# Nanobody variants against a ketosteroid isomerase-related protein

The target is a ketosteroid isomerase-related protein from Hyphomicrobiales.

Target sequence: MQARDTAEVIRRFNQALEEHNPAIFEDLVAPDCVMESIQPAPNGTRYEGYDVNLTFWQAMAADRVNLFEVEDIFVMGDRANIRWRFHFGDDGSVRGVSLIRVRDGRIVEALAYAKIPGQSAPLPK

Starting nanobody, numbered sequentially along its chain: DVQLVESGGGLVQAGGSLRLSCAASGFTLGDYFSYWGRQAPGKGREWVSGISRGDDNTYYASSVKGRFTISRDNAKNTLYLQMNNLKPEDTALYYCATVRLDFRLFVIFDPYWGQGTQVTVSS

A model of the two together, with the target as the first chain:
Amino acid sequence: MQARDTAEVIRRFNQALEEHNPAIFEDLVAPDCVMESIQPAPNGTRYEGYDVNLTFWQAMAADRVNLFEVEDIFVMGDRANIRWRFHFGDDGSVRGVSLIRVRDGRIVEALAYAKIPGQSAPLPK
Amino acid sequence: DVQLVESGGGLVQAGGSLRLSCAASGFTLGDYFSYWGRQAPGKGREWVSGISRGDDNTYYASSVKGRFTISRDNAKNTLYLQMNNLKPEDTALYYCATVRLDFRLFVIFDPYWGQGTQVTVSS
Repeated sequence: MQARDTAEVIRRFNQALEEHNPAIFEDLVAPDCVMESIQPAPNGTRYEGYDVNLTFWQAMAADRVNLFEVEDIFVMGDRANIRWRFHFGDDGSVRGVSLIRVRDGRIVEALAYAKIPGQSAPLPK
Repeated sequence: DVQLVESGGGLVQAGGSLRLSCAASGFTLGDYFSYWGRQAPGKGREWVSGISRGDDNTYYASSVKGRFTISRDNAKNTLYLQMNNLKPEDTALYYCATVRLDFRLFVIFDPYWGQGTQVTVSS
């Protein structure tokens, strides 16, 4: 996989989120895609397969209450890091990073990590 | 007890129309992103149309845009798909689904799918 192809996949991924267009994801998710969510601690939740991964990303794209903000993108070979800030509808936010691997123009792996809030507001169980 | 039940499928001539319904129970449909998918015999699943939570923005796959209309009736807790100008290639099992995502936890709460309703379009 060339870095050019990976960059195009990431561009389309971000386009889906920025334009609130869930249809873009239908051909961006690999049949064997694996995602790890940020919560719950300590490992997050592992989601395997096309249907659950498509469902997650389409829900993210369609949501207009929260806002996904890209801070930086780094692409190397078939991998990319997306640094982001996710704005909640109630004026809160969290910063994180997604580690993405691409194969044949589709996302096969997405691992998400986020900064932990300060001590005054522990994460929900 | 959460359930999604599709209805309204059937046999229709090309050029005809059908209206599919998806009745939800056990949760409030309008709190979540909802969509229609379909699966034709011998083919993979295809996303068809979706509707956002809260603000009712609608989205369509290119193959159905301009012919299909998704809607939601919050009072009846029911999702609809109005299908017009049907073509033989629209023949499929149509199912509805909801996505229960907690955006603070970034966790999917057991996504729900219905069992489907068959649509057959004869040439």

Every structure and binding change here is a computed prediction, not a measurement.

## The binder's CDR3 and CDR1 loops

What does mutating the binder's Val107 to Leu do to binding? Predicted binding is about unchanged. Neither version settles into a reliable pose, so contacts cannot explain this CDR3 swap, and the starting design remains the running best.

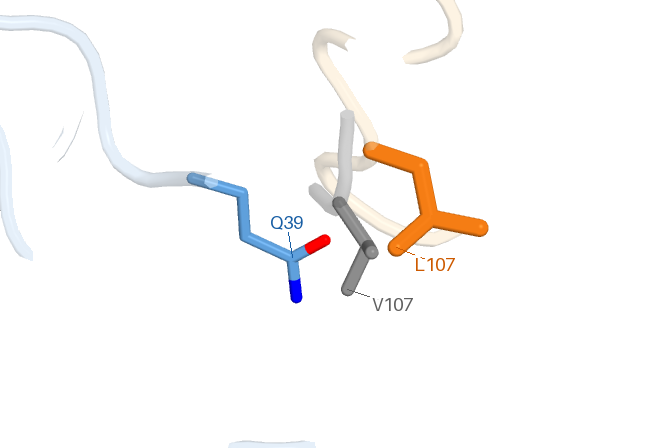
Val107 to Leu near target Gln39, with the old binder overlaid on the new pose, the old side chain gray, the new one orange and the target blue. Throughout, dashed lines are the polar contacts of just the one model drawn; the text counts only contacts that most of the models share.

Does Phe103 to Lys, also in CDR3, weaken binding? Yes, it is predicted to. An aromatic ring gives way to a flexible, positively charged chain, but the pose is still too uncertain to show why that matters.

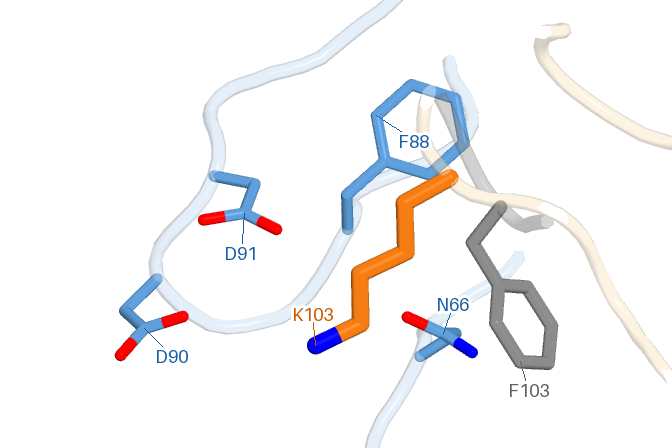
Phe103 to Lys, overlaid on the new pose near target Asn66, Phe88, Asp90 and Asp91.

Do Phe33 to Tyr and Leu105 to Ala together leave binding intact? Yes, and they greatly improve it in the prediction. A credible pose emerges, with Tyr33 in CDR1 lying against target Gln58, Ala59 and Ala62, and Ala105 in CDR3 just grazing target Gln39. The smaller side chain may let CDR3 settle closer, but neither mutation can be credited alone. Both are carried forward.

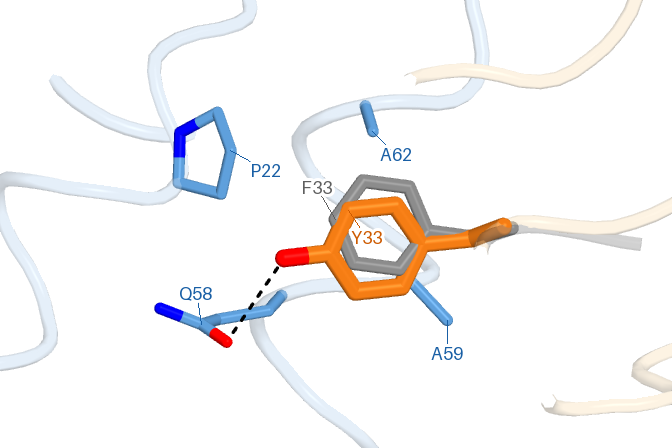
Phe33 to Tyr beside target Pro22, Gln58, Ala59 and Ala62.

## Polar and nonpolar surfaces around CDR3

Suppose Val107 to Glu is added: does the nanobody become a poorer binder? No, it is predicted to be a better one. Valine only brushes target Gln39 and Phe56, whereas glutamate hydrogen-bonds to target Ser37, Thr45 and Tyr47. Their hydroxyls are natural partners for a carboxylate, which probably explains the gain. Glu107 joins the running best.

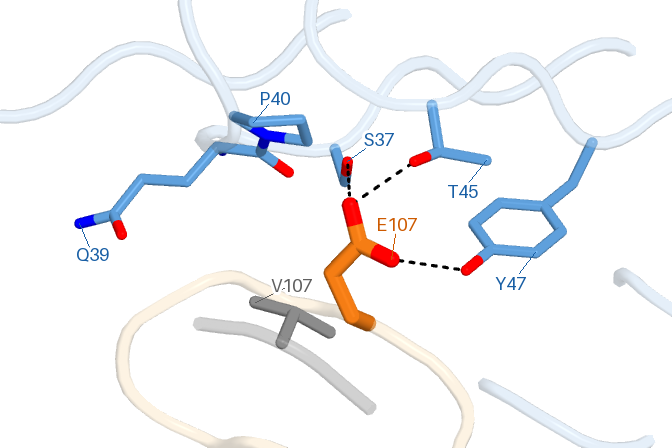
Val107 to Glu, overlaid on the new pose with target Ser37, Gln39, Thr45 and Tyr47.

With Phe103 to Tyr and Glu107 to Tyr, does the design bind more tightly or more loosely than the running best? More loosely, the prediction says. Tyr103 keeps target Met60, Asp63 and Phe86 but loses Asn66. Tyr107 rests on target Gln39 without glutamate's hydrogen bonds, a plausible cost, though either mutation could be responsible.

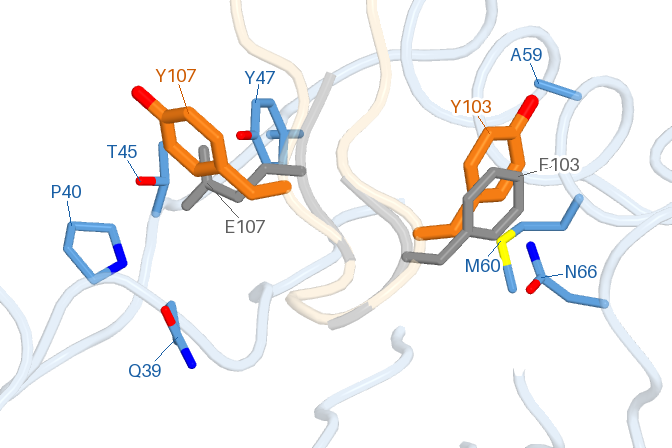
Phe103 to Tyr and Glu107 to Tyr, with target Gln39, Thr45, Tyr47, Met60 and Asn66.

Where does Leu101 to Trp belong: stronger binder, weaker binder or no change? Weaker, as modelled. Both side chains meet target Phe56, Ala59 and Met60, so the extra bulk finds no new partner. The binder's Asn57 and Tyr59 lose contact with target Arg64 and Ala62 respectively, suggesting that the ring shifts the nanobody.

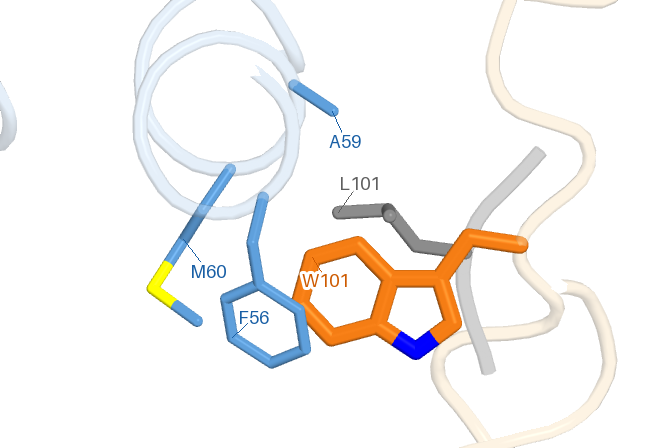
Leu101 to Trp against target Phe56, Ala59 and Met60.

How does Phe106 to His affect binding? It impairs predicted binding. Phenylalanine nestles among target Ser37, Ile38, Phe56, Met60, Trp84, Phe86 and Ala112, of which histidine retains only Ile38 and Trp84. A smaller, more polar ring seems a poor match for this largely hydrophobic pocket.

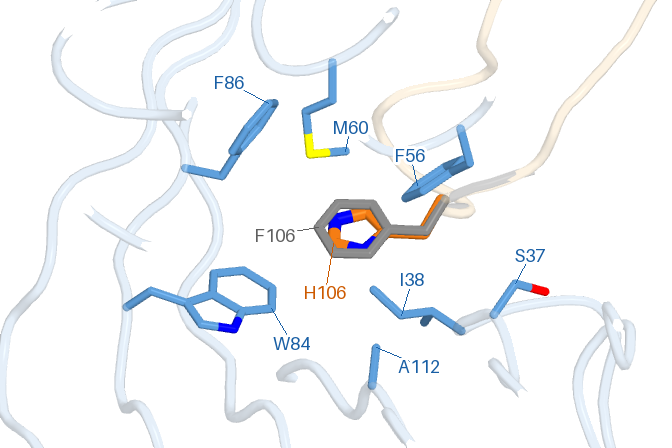
Phe106 to His among target Ile38, Phe56, Met60, Trp84 and Phe86.

Does pairing Phe103 to His with Arg104 to Ile weaken binding? Yes, computed binding drops. His103 keeps phenylalanine's neighbours and adds hydrogen bonds to target Asp63 and Asn66. Ile104 stays against target Phe88 and reaches Pro117, but gives up arginine's salt bridge to target Asp91. Losing that charge pair may outweigh the new bonds, although the two mutations cannot be separated here.

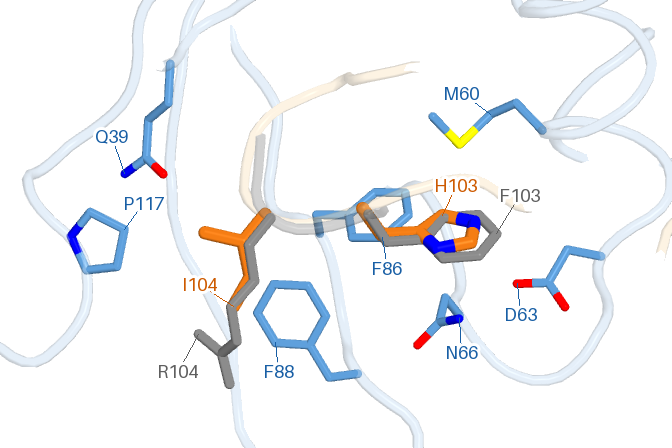
Phe103 to His and Arg104 to Ile, with target Asp63, Asn66, Phe88 and Pro117.

Does Leu101 to Phe leave binding intact? No, it severely impairs predicted binding. The ring meets the same target residues as leucine, but the binder's Ala105 loses its backbone hydrogen bond to target Ile38, and its Phe106 leaves target Ser37. A rigid ring here may disturb how the rest of CDR3 sits.

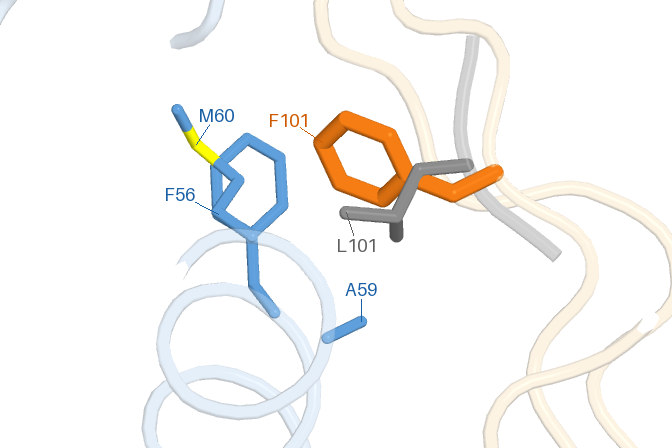
Leu101 to Phe against target Phe56, Ala59 and Met60.

If the design carries Phe109 to Met, is it a poorer binder? No, a better one by prediction. Neither side chain keeps a consistent hold on the target, so the contacts do not explain the gain. Met109 is carried forward with Tyr33, Ala105 and Glu107.

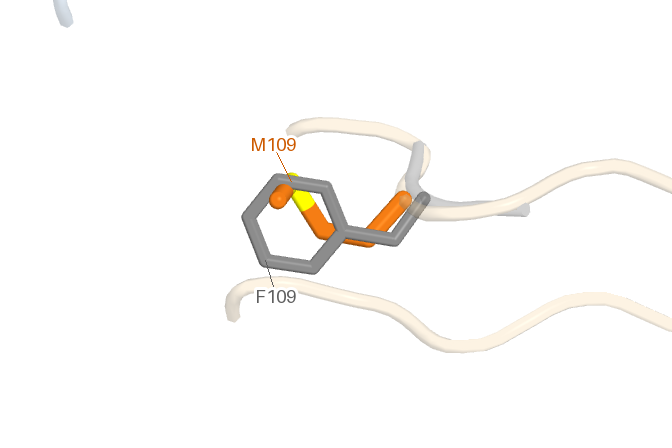
Phe109 to Met, with no target residue near enough to draw.

## CDR1, CDR2 and the hydrophobic pocket

Do Ser52 to Trp and Phe106 to Tyr make binding tighter or looser than in the running best? Far looser, as predicted. In CDR2, Ser52 only skims target Ala62, while tryptophan leans on both Ala62 and Asp63. Tyr106, however, loses target Ser37, Trp84 and Phe86. The pocket may accommodate a hydroxyl poorly, though the bulk of Trp52 could also contribute.

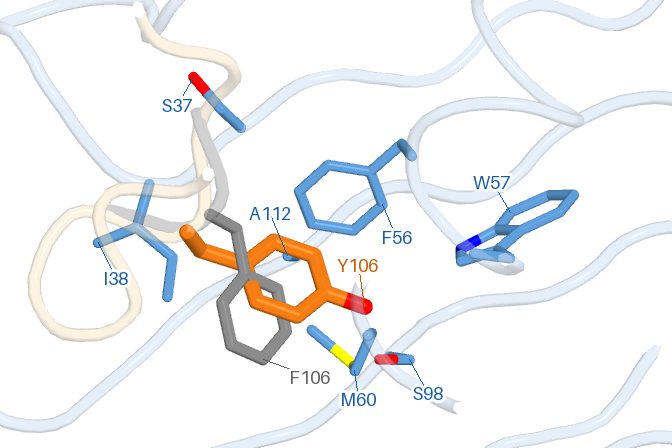
Phe106 to Tyr among target Ile38, Phe56, Trp57, Met60 and Ala112.

Does Tyr33 to Trp count as stronger, weaker or no change? Essentially no change in predicted binding. Tryptophan keeps target Ala59 and Ala62 and adds Pro22 and Gln58, while the binder's Asn57 loses target Arg64. This site appears to tolerate a larger ring without rewarding it, so Tyr33 stays.

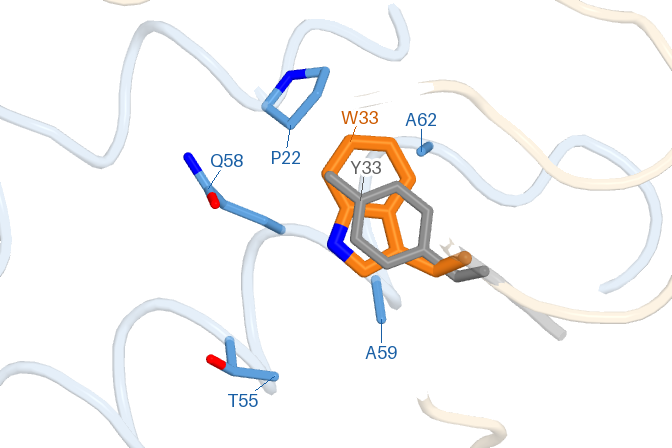
Tyr33 to Trp beside target Pro22, Gln58, Ala59 and Ala62.

What is the effect of Phe106 to His now that Met109 is present? Predicted binding is again impaired. This time histidine keeps more of the pocket, losing only target Phe86 and Ala112. That it still falls short suggests that hydrophobic character matters as well as reach.

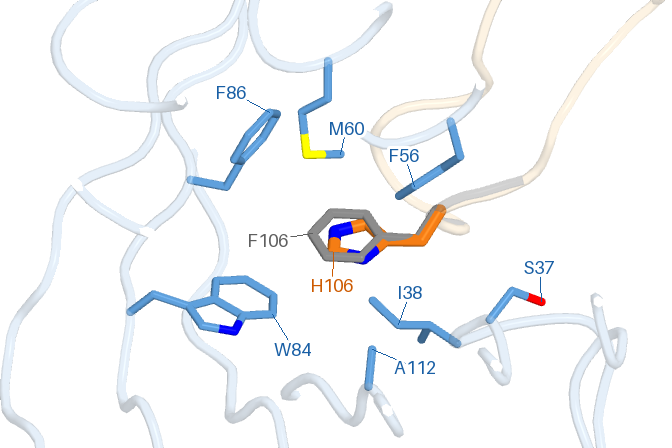
Phe106 to His with target Ser37, Ile38, Trp84, Phe86 and Ala112.

Do Tyr35 to Phe and Ser52 to Arg weaken binding? Yes, in the prediction they do. Phe35 in CDR1 still touches target Thr55 but lacks the hydroxyl that bonded to it. Arg52 reaches farther than serine and bonds to the backbone of target His20, yet brings its positive charge close to target Arg64. The missing hydroxyl, the repulsion or both could be the cause.

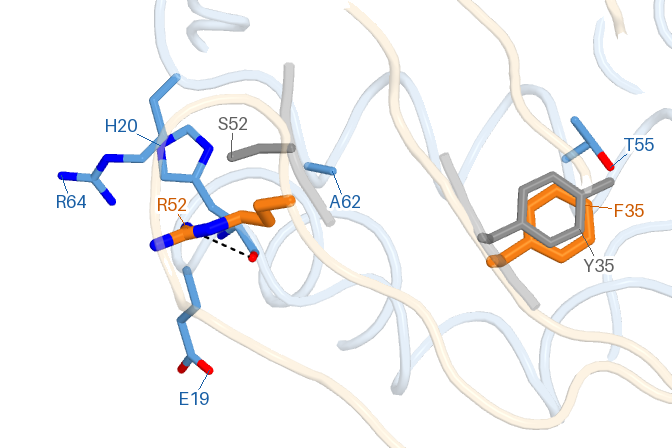
Ser52 to Arg and Tyr35 to Phe, with target His20, Thr55, Ala62 and Arg64.

## CDR3 around the target's Phe56

Does binding survive Ile108 to Gly intact? No, modelled binding falls sharply. Isoleucine lies against target Tyr47 and Phe56, and its backbone hydrogen-bonds to that tyrosine. Glycine makes only glancing contact with target Ser37, Gln39 and Tyr47, and the binder's Ala105 loses its backbone bond to target Ile38. Removing the side chain probably costs both packing and loop rigidity.

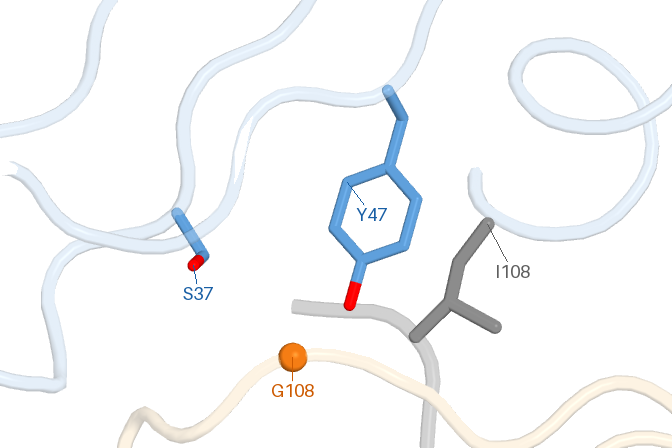
Ile108 to Gly, overlaid on the new pose near target Ser37 and Tyr47.

Suppose Leu101 to Trp is made alongside Met109: is the result a poorer binder? Yes, it is again expected to be poorer. Tryptophan adds target Asp63 to leucine's contacts, but the binder's Tyr33, Asn57 and Tyr59 slip off target Ala59, Arg64 and Ala62 respectively. As before, the bulk seems to unsettle neighbouring loops.

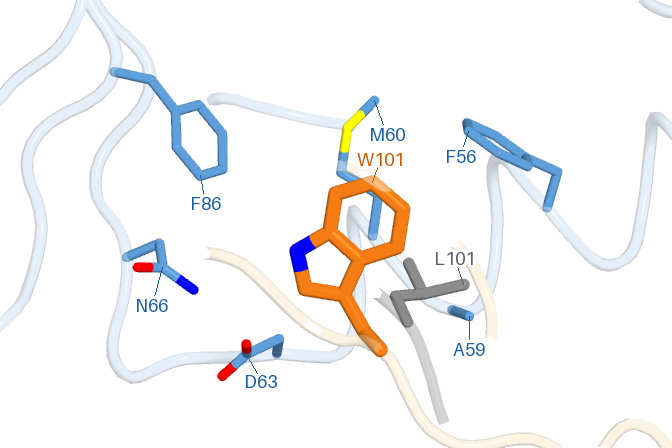
Leu101 to Trp with target Phe56, Ala59, Met60 and Asp63.

Does the Leu101 to Tyr design bind more tightly or more loosely than the running best? Much more loosely, by prediction. Tyrosine keeps target Phe56 and Ala59 but loses Met60, and the binder's Ala105 loses its backbone bond to target Gln39. Since the larger tryptophan does less harm than tyrosine or phenylalanine, shape probably matters here as well as size.

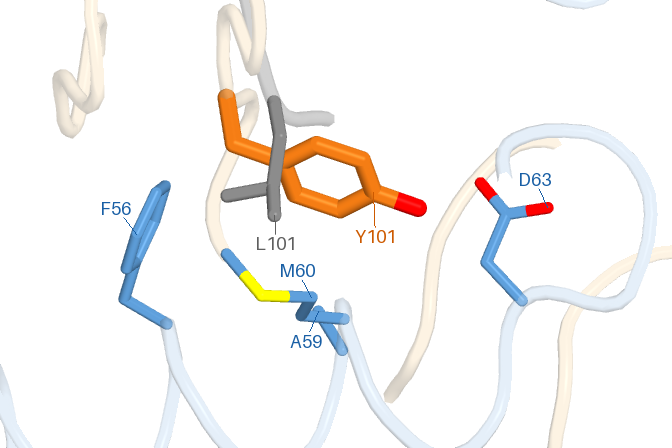
Leu101 to Tyr with target Phe56, Ala59, Met60 and Asp63.

## The whole interface

The best design overall combines Phe33 to Tyr, Leu105 to Ala, Val107 to Glu and Phe109 to Met. It has a confidently modelled interface and is predicted to bind far better than the start.

Its sequence: DVQLVESGGGLVQAGGSLRLSCAASGFTLGDYYSYWGRQAPGKGREWVSGISRGDDNTYYASSVKGRFTISRDNAKNTLYLQMNNLKPEDTALYYCATVRLDFRAFEIMDPYWGQGTQVTVSS

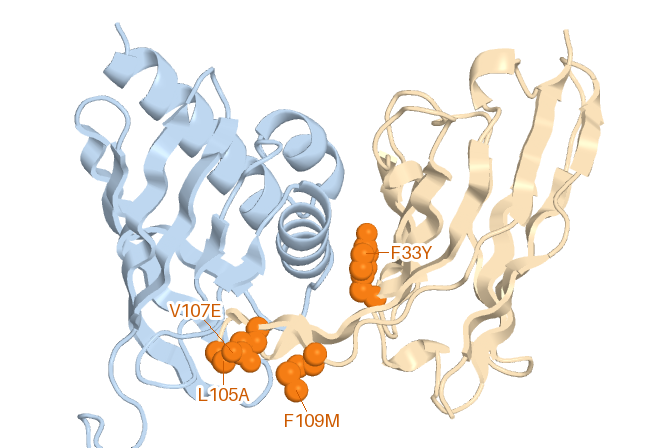
The whole final complex, with the target pale blue, the binder pale orange and the side chains that differ from the start as orange spheres.

The predictions favor a binder whose CDR3 carries most of the interface with well-fitted hydrophobic side chains. Phe106 fills the pocket lined by target Phe56, Met60, Trp84 and Phe86. Leu101 rests on the target helix around Ala59, Ile108 covers target Tyr47, and Phe103 spans target Met60, Phe86 and Phe88.

Around that core, they favor matched polar groups: a carboxylate at binder position 107 for target Ser37 and Thr45, and probably Arg104 for target Asp90 or Asp91 and the Tyr35 hydroxyl for target Thr55. A small residue at binder position 105 may help its backbone pair with target Ile38 and Gln39. The evidence for binder positions 35, 104 and 105 comes only from paired mutations. Binder position 33 accepts tyrosine or tryptophan, and 109 prefers methionine to phenylalanine for reasons the contacts do not reveal.

In the binder, the predictions argue against aromatic rings at 101, polar rings at 106, lysine at 103, glycine at 108 and, less certainly, large side chains at 52.